The target was general secretion pathway protein C from Yersinia.

Target sequence: MAEEIKNTIFFKRKYKEDDKEIIIEFENILNSPLYTGILKLVGVLEHTDKASSIAILEFKRKQNLYLEGDKIDAITIIKILKDRIIVNENGGYYTLVIL

Starting antibody Fv, each chain numbered sequentially: VH: EVQLVESGGGLVQPGGSLRLSCAASGFTLPFYILNWVRQAPGKGLEWVGEIIPAGKKSTTHYAESVKGRFTISRDDSKNSLYLQMNSLKTEDTAVYYCARLGPFDLFFRSNFYFEAPWGQGTTVTVSS VL: DIVMTQTPLSLSVTPGQPASISCKSSQSLVDEDGNSVLNWVLQKPGQSPQRLIYEASNRDSGVPDRFSGSGSGTDFTLKISRVEAEDVGVYYCMQEYDELTFGQGTKLEIK

A model of the two together, with the target as the first chain:
Amino acid sequence: MAEEIKNTIFFKRKYKEDDKEIIIEFENILNSPLYTGILKLVGVLEHTDKASSIAILEFKRKQNLYLEGDKIDAITIIKILKDRIIVNENGGYYTLVIL
Amino acid sequence: EVQLVESGGGLVQPGGSLRLSCAASGFTLPFYILNWVRQAPGKGLEWVGEIIPAGKKSTTHYAESVKGRFTISRDDSKNSLYLQMNSLKTEDTAVYYCARLGPFDLFFRSNFYFEAPWGQGTTVTVSS
Amino acid sequence: DIVMTQTPLSLSVTPGQPASISCKSSQSLVDEDGNSVLNWVLQKPGQSPQRLIYEASNRDSGVPDRFSGSGSGTDFTLKISRVEAEDVGVYYCMQEYDELTFGQGTKLEIK
């Protein structure tokens, strides 16, 4: 458990016992089930120290750009990663991967 | 653009209460450690407390000087952080900053480091 | 708590001269990747603090190259190779390895 957590999640601060629950919850969110709705993740532009990451999403053949915190109906963009995004839809976390 | 904007400061008598707000934009709260830091007039920076994301619940830690009197909370739907200050003392007089400090972004395995935005601050004066 | 001790607490520098600020922590600040989680922050008069250096030696974007950070573990140094008038303010070291703590601050003035 602790070794697997260290290999999966980089924890940049001094470890404390109450951080164990945080690490486990974060791991669960990172392993959220695949999104099965109509939105498709087309691409990601990773952030720099000056610019936020951008997700490119397609809905009915039309592409738009989104930032973390942006909302699409009941979907909120939670985290934009190198090759995927994590969204929240009606309280549940889901992963979109690039086509 | 990443921004933090504090509000809710004011003049309060000793023993009173005040609630500070911090509105975030350009990022979502669930993946970042957020801090309150204060600066008394003519003094240095002093950490007040932190809130660490843990899914539905958050872990909070406080400086000894405010423990039991101050409470940090967040409202993810409003992308906002709060500081509830009770039993205020004259030594709580300060400019209060919220800040995205600390390294708790678990995706950060590269040499690059996230921007550490500070808000503009909101002034709390505790005086008779 | 990790105690941060900063020296000197005040500097008065002729423009163009170098400046050096020392920061010592009561515990190692080294993370799992071997980086020291030590920042240098400048608060210019009337402004909010802003970060200059992260992880001991990395300059933030837009920070002039006359600023350099060095050190590892518990001993850290901020150097300004040639002080300019715009460098006036209070410099803090701070650690993010544990719950935030700050050095006392070093006030830099031009004489």

Binding was never measured; all structures and outcomes described here are computed predictions.

## Candidate 1

The light-chain mutation D31Q replaced a CDR-L1 aspartate that lay against target Lys12 and formed a salt bridge with it. The predicted stability of the complex was essentially unchanged, so the starting design remained the running best. Gln31 still touched Lys12, while light-chain Asp33 picked up the salt bridge, which may have compensated for the missing charge.

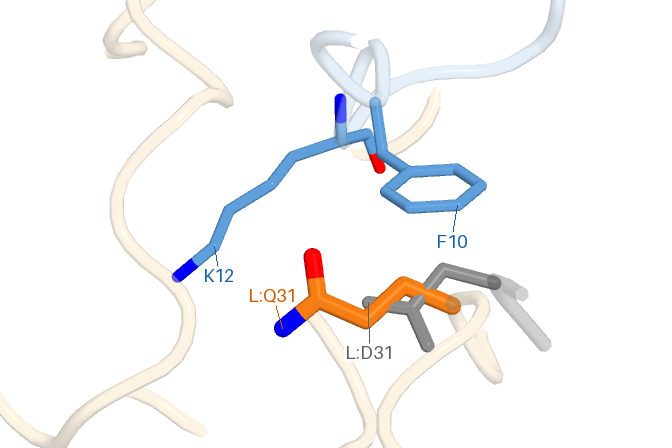
Light-chain D31Q, with the old side chain in gray, the new one in orange, and target Phe10 and Lys12 in blue. Dashes in these pictures mark polar contacts in a single prediction; the description keeps to bonds found in a majority of the models.

## Candidate 2

Heavy-chain F31Y was paired with light-chain V37Y. Phe31, in CDR-H1, nestled against target Phe26, Ile29, Ile78 and Lys79, whereas Val37, in CDR-L1, only grazed target Lys12. The candidate was predicted to be a poorer binder than the running best and was dropped. It could not be placed reliably on the target, so no contacts explained the result.

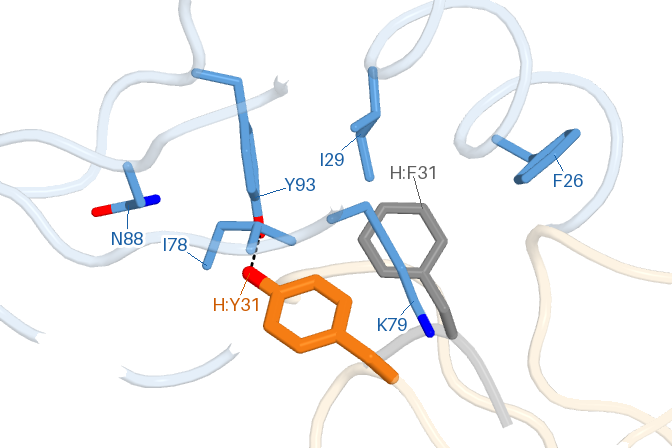
Heavy-chain F31Y with target residues including Phe26, Ile29, Ile78 and Lys79.

## Candidate 3

Heavy-chain F108G removed a CDR-H3 ring that had only brushed target Phe10. The binder's predicted grip tightened, making this the running best. Gly108 lay marginally against target Lys12, heavy-chain Lys57 gained a salt bridge to target Glu25, and heavy-chain His61 switched its hydrogen bond from target Asp18 to Asp19. Trading a bulky, little-used side chain for flexible glycine may have let the loop settle better.

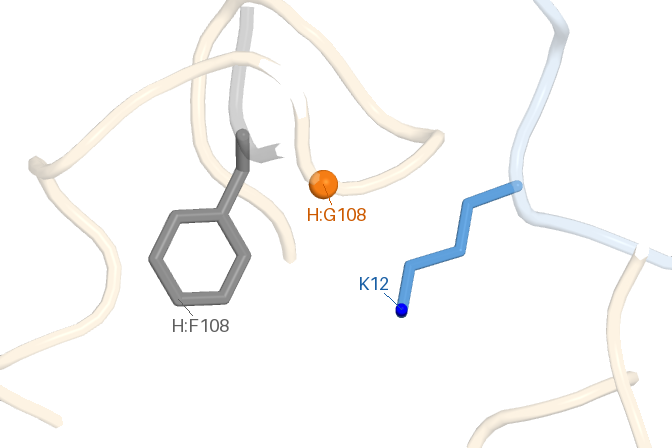
Heavy-chain F108G beside target Lys12.

## Candidate 4

Heavy-chain P53Q changed a CDR-H2 proline at the fringe of target Ile22 and Phe26. In this variant, the modelled bond with the target was about as strong as in the running best, which was retained. The pose moved, but Gln53 stayed equally peripheral, suggesting that neither side chain contributed much directly.

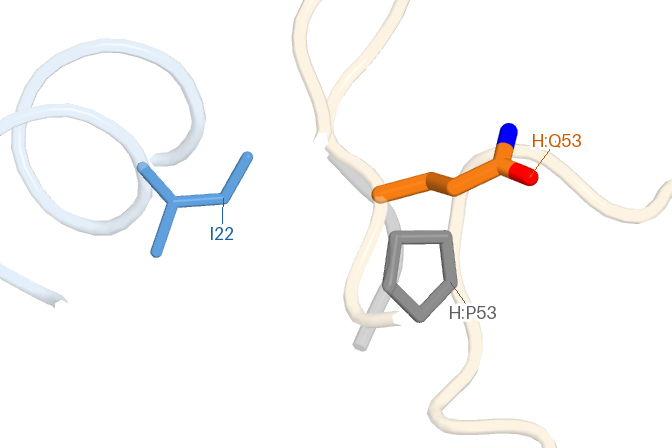
Heavy-chain P53Q near target Ile22.

## Candidate 5

Heavy-chain L106V shortened a CDR-H3 side chain resting on target Phe11. The computed complex was about as stable as before, and the mutation was not kept. Val106 touched target Phe11 and Phe26 and made a backbone hydrogen bond with target Lys12. Lost polar links to target Glu25 and Asp19 may have offset these gains.

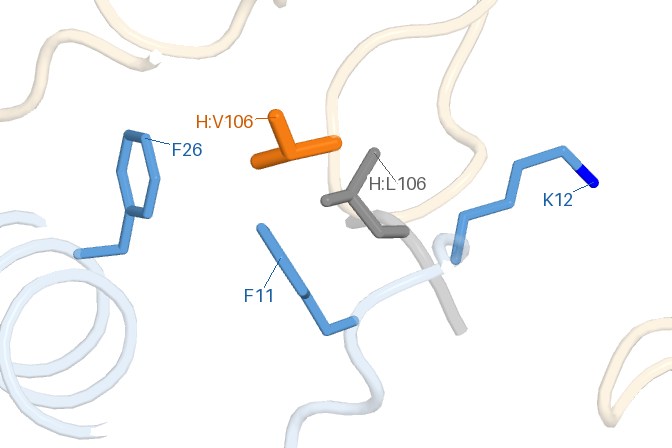
Heavy-chain L106V among target Phe11, Lys12 and Phe26.

## Candidate 6

Heavy-chain S58T in CDR-H2 came with light-chain E32D in CDR-L1. The old residues skimmed target Ile22 and Phe10, respectively. The pair was expected to bind less well than the running best and was set aside. Both replacements remained marginal, but heavy-chain Ile52, Lys57 and His61 lost contacts with target Ile22, Glu25 and Asp19. Even conservative mutations can evidently disturb their surroundings.

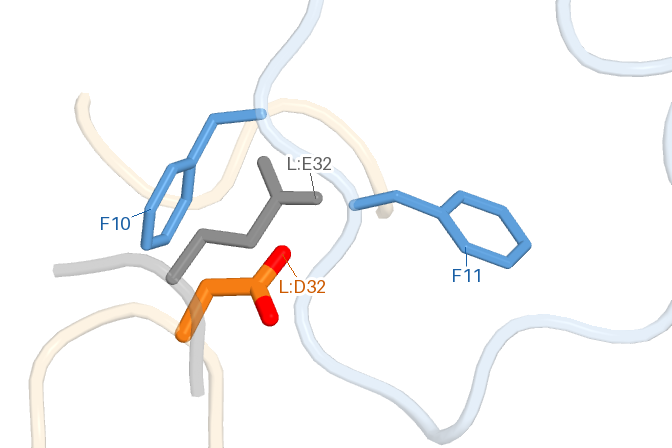
Light-chain E32D with target Phe10 and Phe11.

## Candidate 7

Heavy-chain L106R was combined with light-chain Y97L. Leu106 touched target Phe11; Tyr97, in CDR-L3, lay along target Arg13 and Lys14 and shared a backbone hydrogen bond with the latter. The modelled grip loosened, and neither mutation was kept. Arg106 contacted target Phe10, while Leu97 retained only the backbone bond. A charge among aromatic residues or the lost tyrosine packing could have been responsible.

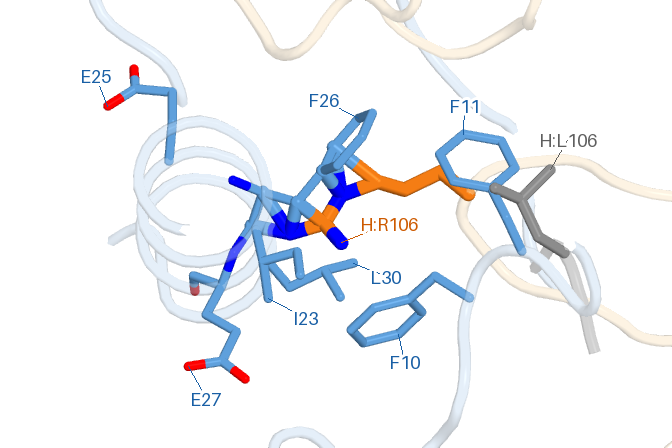
Heavy-chain L106R near target Phe10, Phe11 and Phe26, with the old binder laid onto the new pose.

## Candidate 8

Heavy-chain P30N/P53I replaced a CDR-H1 proline with no lasting target contact and the CDR-H2 proline bordering target Ile22 and Phe26. The predicted bond with the target was stronger, and this variant became the running best. Asn30 only grazed target Tyr93 and Ile53 made no steady contact, but in the shifted pose heavy-chain Phe107 reached target Leu30, Lys79 and Ile86. Proline restricts the backbone, so the benefit may have come through loop shape.

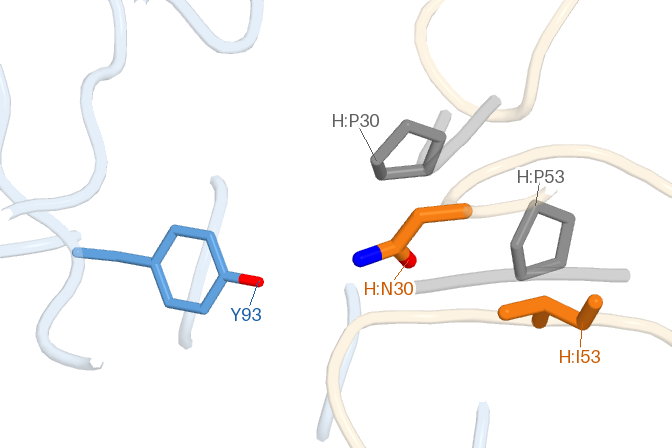
Heavy-chain P30N/P53I with target Tyr93.

## Candidate 9

Light-chain D98Q neutralized a CDR-L3 aspartate that formed salt bridges with target Arg13 and Lys16 and also touched Lys14. The mutation was predicted to destabilize the complex and was discarded. The pose shifted, leaving Gln98 in only faint contact with target Arg13 and Lys14. This basic loop probably favored a negative partner, which an amide could not supply.

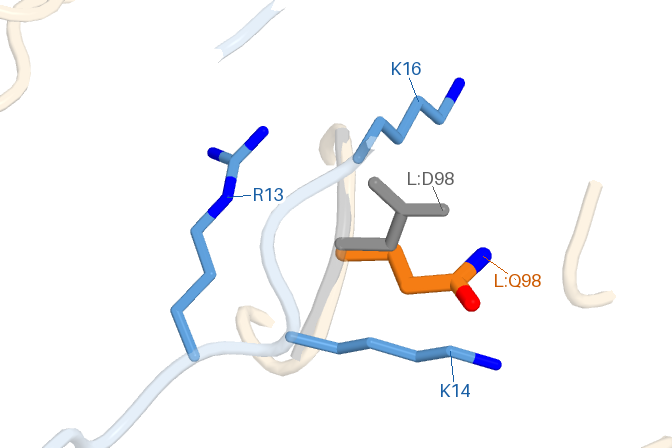
Light-chain D98Q facing target Arg13, Lys14 and Lys16.

## Candidate 10

Heavy-chain G55I/F104D altered a CDR-H2 glycine just within reach of target Ile29 and Tyr93, and a CDR-H3 ring lying on target Lys12. The prediction was for a poorer binder than the running best, which stood. In a changed pose, Ile55 met target Ile29, Ile78 and Tyr93 and hydrogen-bonded through its backbone to Glu25, but Asp104 found no stable partner. Losing the ring may have outweighed those additions, although neither mutation was tested alone.

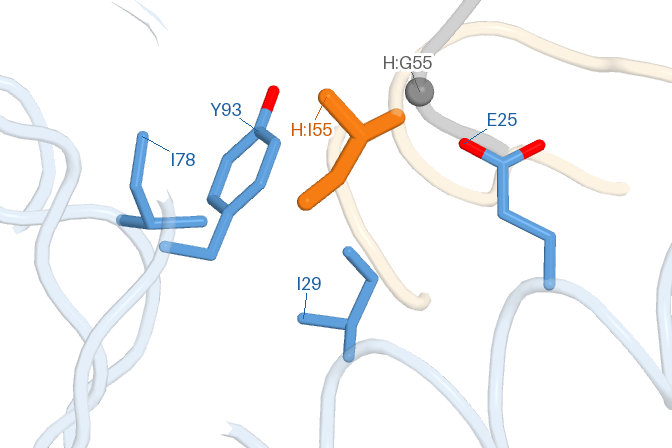
Heavy-chain G55I with target Glu25, Ile29, Ile78 and Tyr93.

## Candidate 11

Heavy-chain F31Y was joined by light-chain D33W in CDR-L1. Phe31 now sat against target Ile29, Ile78 and Tyr93, and Asp33 formed a salt bridge with target Lys12. The computed grip loosened greatly, and the pair was rejected. As the pose moved, Tyr31 hydrogen-bonded to target Tyr93, and Trp33 covered target Phe10 and Lys12 without pairing charges. A hydroxyl in a hydrophobic patch or a bulky ring replacing an acid could each have been costly.

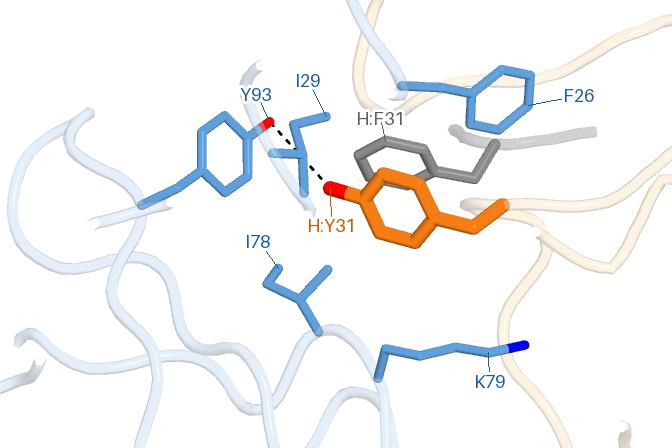
Heavy-chain F31Y among target Phe26, Ile29, Ile78, Lys79 and Tyr93.

## Candidate 12

Heavy-chain F31M/A54W exchanged the same ring on target Ile29, Ile78 and Tyr93, and enlarged a CDR-H2 alanine tucked against target Ile22 and Phe26. The bond with the target was predicted to be far weaker than in the running best, which stayed. Met31 touched target Phe26 and Ile29, while Trp54 spread over target Glu21, Ile22, Glu25 and Phe26. The pose shifted, perhaps because tryptophan crowded the helix or methionine anchored less firmly.

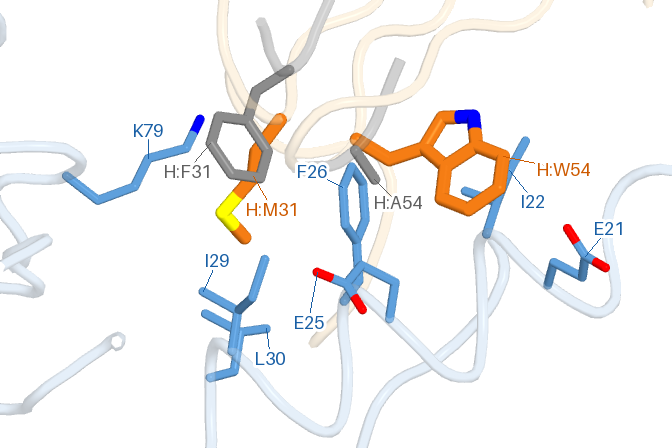
Heavy-chain F31M/A54W with target residues including Glu21, Ile22, Glu25, Phe26 and Ile29.

## Candidate 13

Heavy-chain I52V/D105S changed a CDR-H2 isoleucine touching target Phe11 and a CDR-H3 aspartate that paired with target Lys79, close to the like-charged Glu68. The modelled complex was strongly destabilized, and both mutations were dropped. In the altered pose, Val52 met target Ile22, and Ser105 engaged target Phe10 through packing and a backbone hydrogen bond. The lost salt bridge plausibly mattered more than any relief of repulsion, though valine may have contributed.

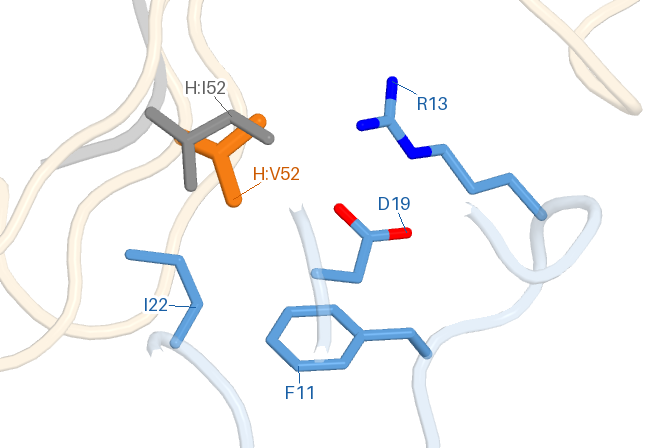
Heavy-chain I52V with target Phe11, Arg13, Asp19 and Ile22.

## Candidate 14

Heavy-chain E50L/F114N replaced a CDR-H2 glutamate salt-bridged to target Arg13 and a CDR-H3 phenylalanine against target Asp49. The candidate was predicted to be a better binder and became the running best. Leu50 scarcely reached Arg13 and Asn114 had no persistent contact, but heavy-chain Phe31, Ile33 and Ile52 gained packing with target Phe26, Ile9 and Phe10, respectively. The benefit seemed indirect and could not be assigned to either mutation.

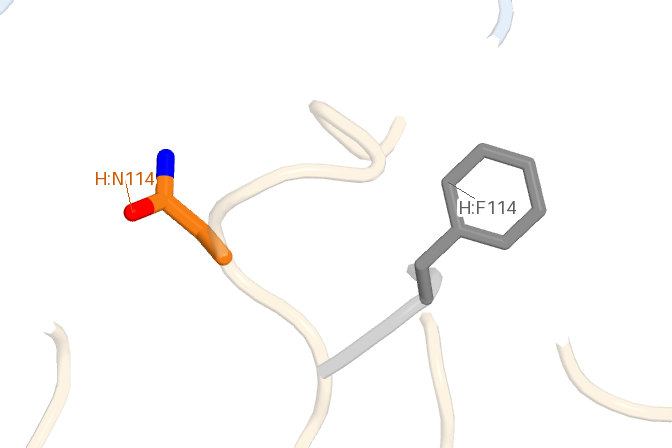
Heavy-chain F114N, with the old binder laid onto the new pose and no target residue close enough to draw.

## Candidate 15

Heavy-chain L106V was combined with light-chain Y97L. Leu106 now touched target Ile9, Phe10 and Phe26, with a backbone hydrogen bond to Ile9, while Tyr97 lay along target Arg13 and Lys14. The predicted grip was much looser, so the running best stood. Val106 contacted target Phe11 and Phe26 but lost Ile9 and Phe10; Leu97 held target Lys14 but lost Arg13. Valine's earlier neutrality cast suspicion on Y97L, although Leu106 had since acquired a larger role.

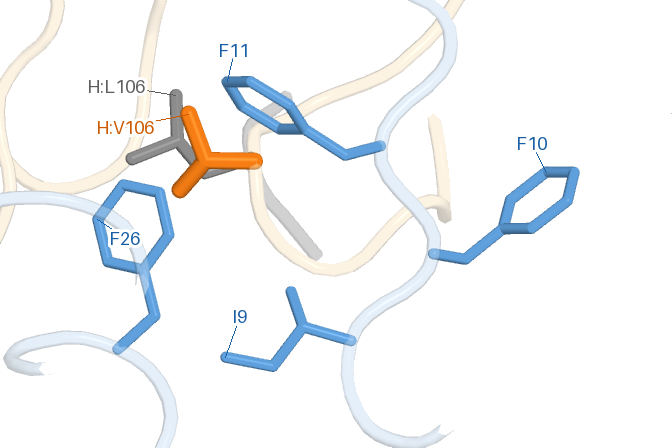
Heavy-chain L106V with target Ile9, Phe10, Phe11 and Phe26.

## Candidate 16

Heavy-chain L106F alone enlarged the leucine seated among target Ile9, Phe10 and Phe26. In this variant, the computed bond with the target was far weaker, and leucine was retained. Phe106 still touched Ile9 and Phe26 but lost Phe10 and the backbone hydrogen bond to Ile9. The site apparently selected for shape as well as hydrophobicity.

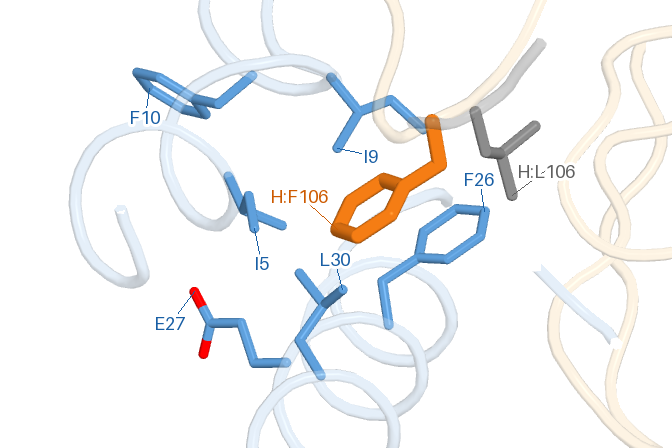
Heavy-chain L106F with target residues including Ile9, Phe10 and Phe26.

## Candidate 17

Light-chain E32D shortened a CDR-L1 glutamate that now rested on target Phe11 and shared a backbone hydrogen bond with it. Predicted stability was about the same, and the mutation was not adopted. Asp32 preserved both interactions, which probably depended little on side-chain length. This hinted that heavy-chain S58T had been the liability in candidate 6, though the background differed.

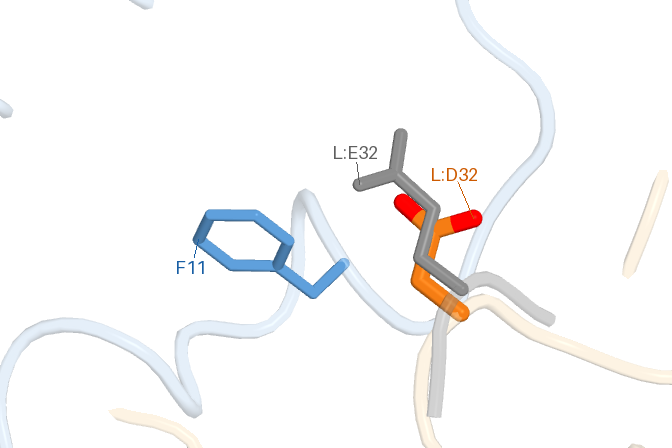
Light-chain E32D beside target Phe11.

## What the predictions favored

Candidate 14 was the overall best, carrying heavy-chain P30N/E50L/P53I/F108G/F114N and an unchanged light chain. It was predicted to bind far better than the start, with a confidently modelled interface.

Final sequence: VH: EVQLVESGGGLVQPGGSLRLSCAASGFTLNFYILNWVRQAPGKGLEWVGLIIIAGKKSTTHYAESVKGRFTISRDDSKNSLYLQMNSLKTEDTAVYYCARLGPFDLFGRSNFYNEAPWGQGTTVTVSS VL: DIVMTQTPLSLSVTPGQPASISCKSSQSLVDEDGNSVLNWVLQKPGQSPQRLIYEASNRDSGVPDRFSGSGSGTDFTLKISRVEAEDVGVYYCMQEYDELTFGQGTKLEIK

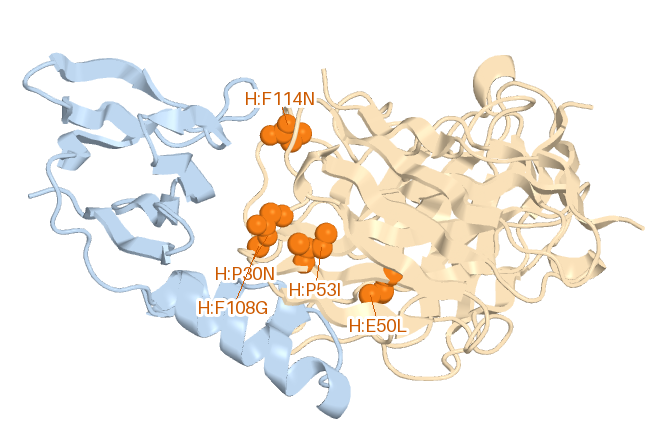
The final complex, with the target in pale blue, the binder in pale orange and side chains that differ from the start as orange spheres.

The predictions favored a hydrophobic core built by the heavy chain: Phe31 against target Phe26, Ile29, Ile78 and Tyr93; Phe104 against target Ile9 and Lys12; Leu106 among target Ile9, Phe10 and Phe26; and Phe107 against target Phe26, Leu30, Lys79 and Ile86. Around it, they favored acids facing the target's lysines, with heavy-chain Asp105 at Lys79, light-chain Glu55 at Lys12, and light-chain Asp98 at Lys14 and Lys16. Light-chain Tyr97 supplied an aromatic surface along the same basic loop.

The clearest things to avoid, each tested alone, were neutralizing light-chain Asp98 and putting phenylalanine at heavy-chain position 106. Paired mutations argued more tentatively against replacing heavy-chain Phe31, Phe104 or Asp105 or light-chain Tyr97, and against tryptophan at heavy-chain position 54 or light-chain position 33. The predicted gains came from outside the core, through glycine at heavy-chain position 108 and the heavy-chain pairs P30N/P53I and E50L/F114N. These new residues hardly touched the target, and probably helped by letting others fit it better.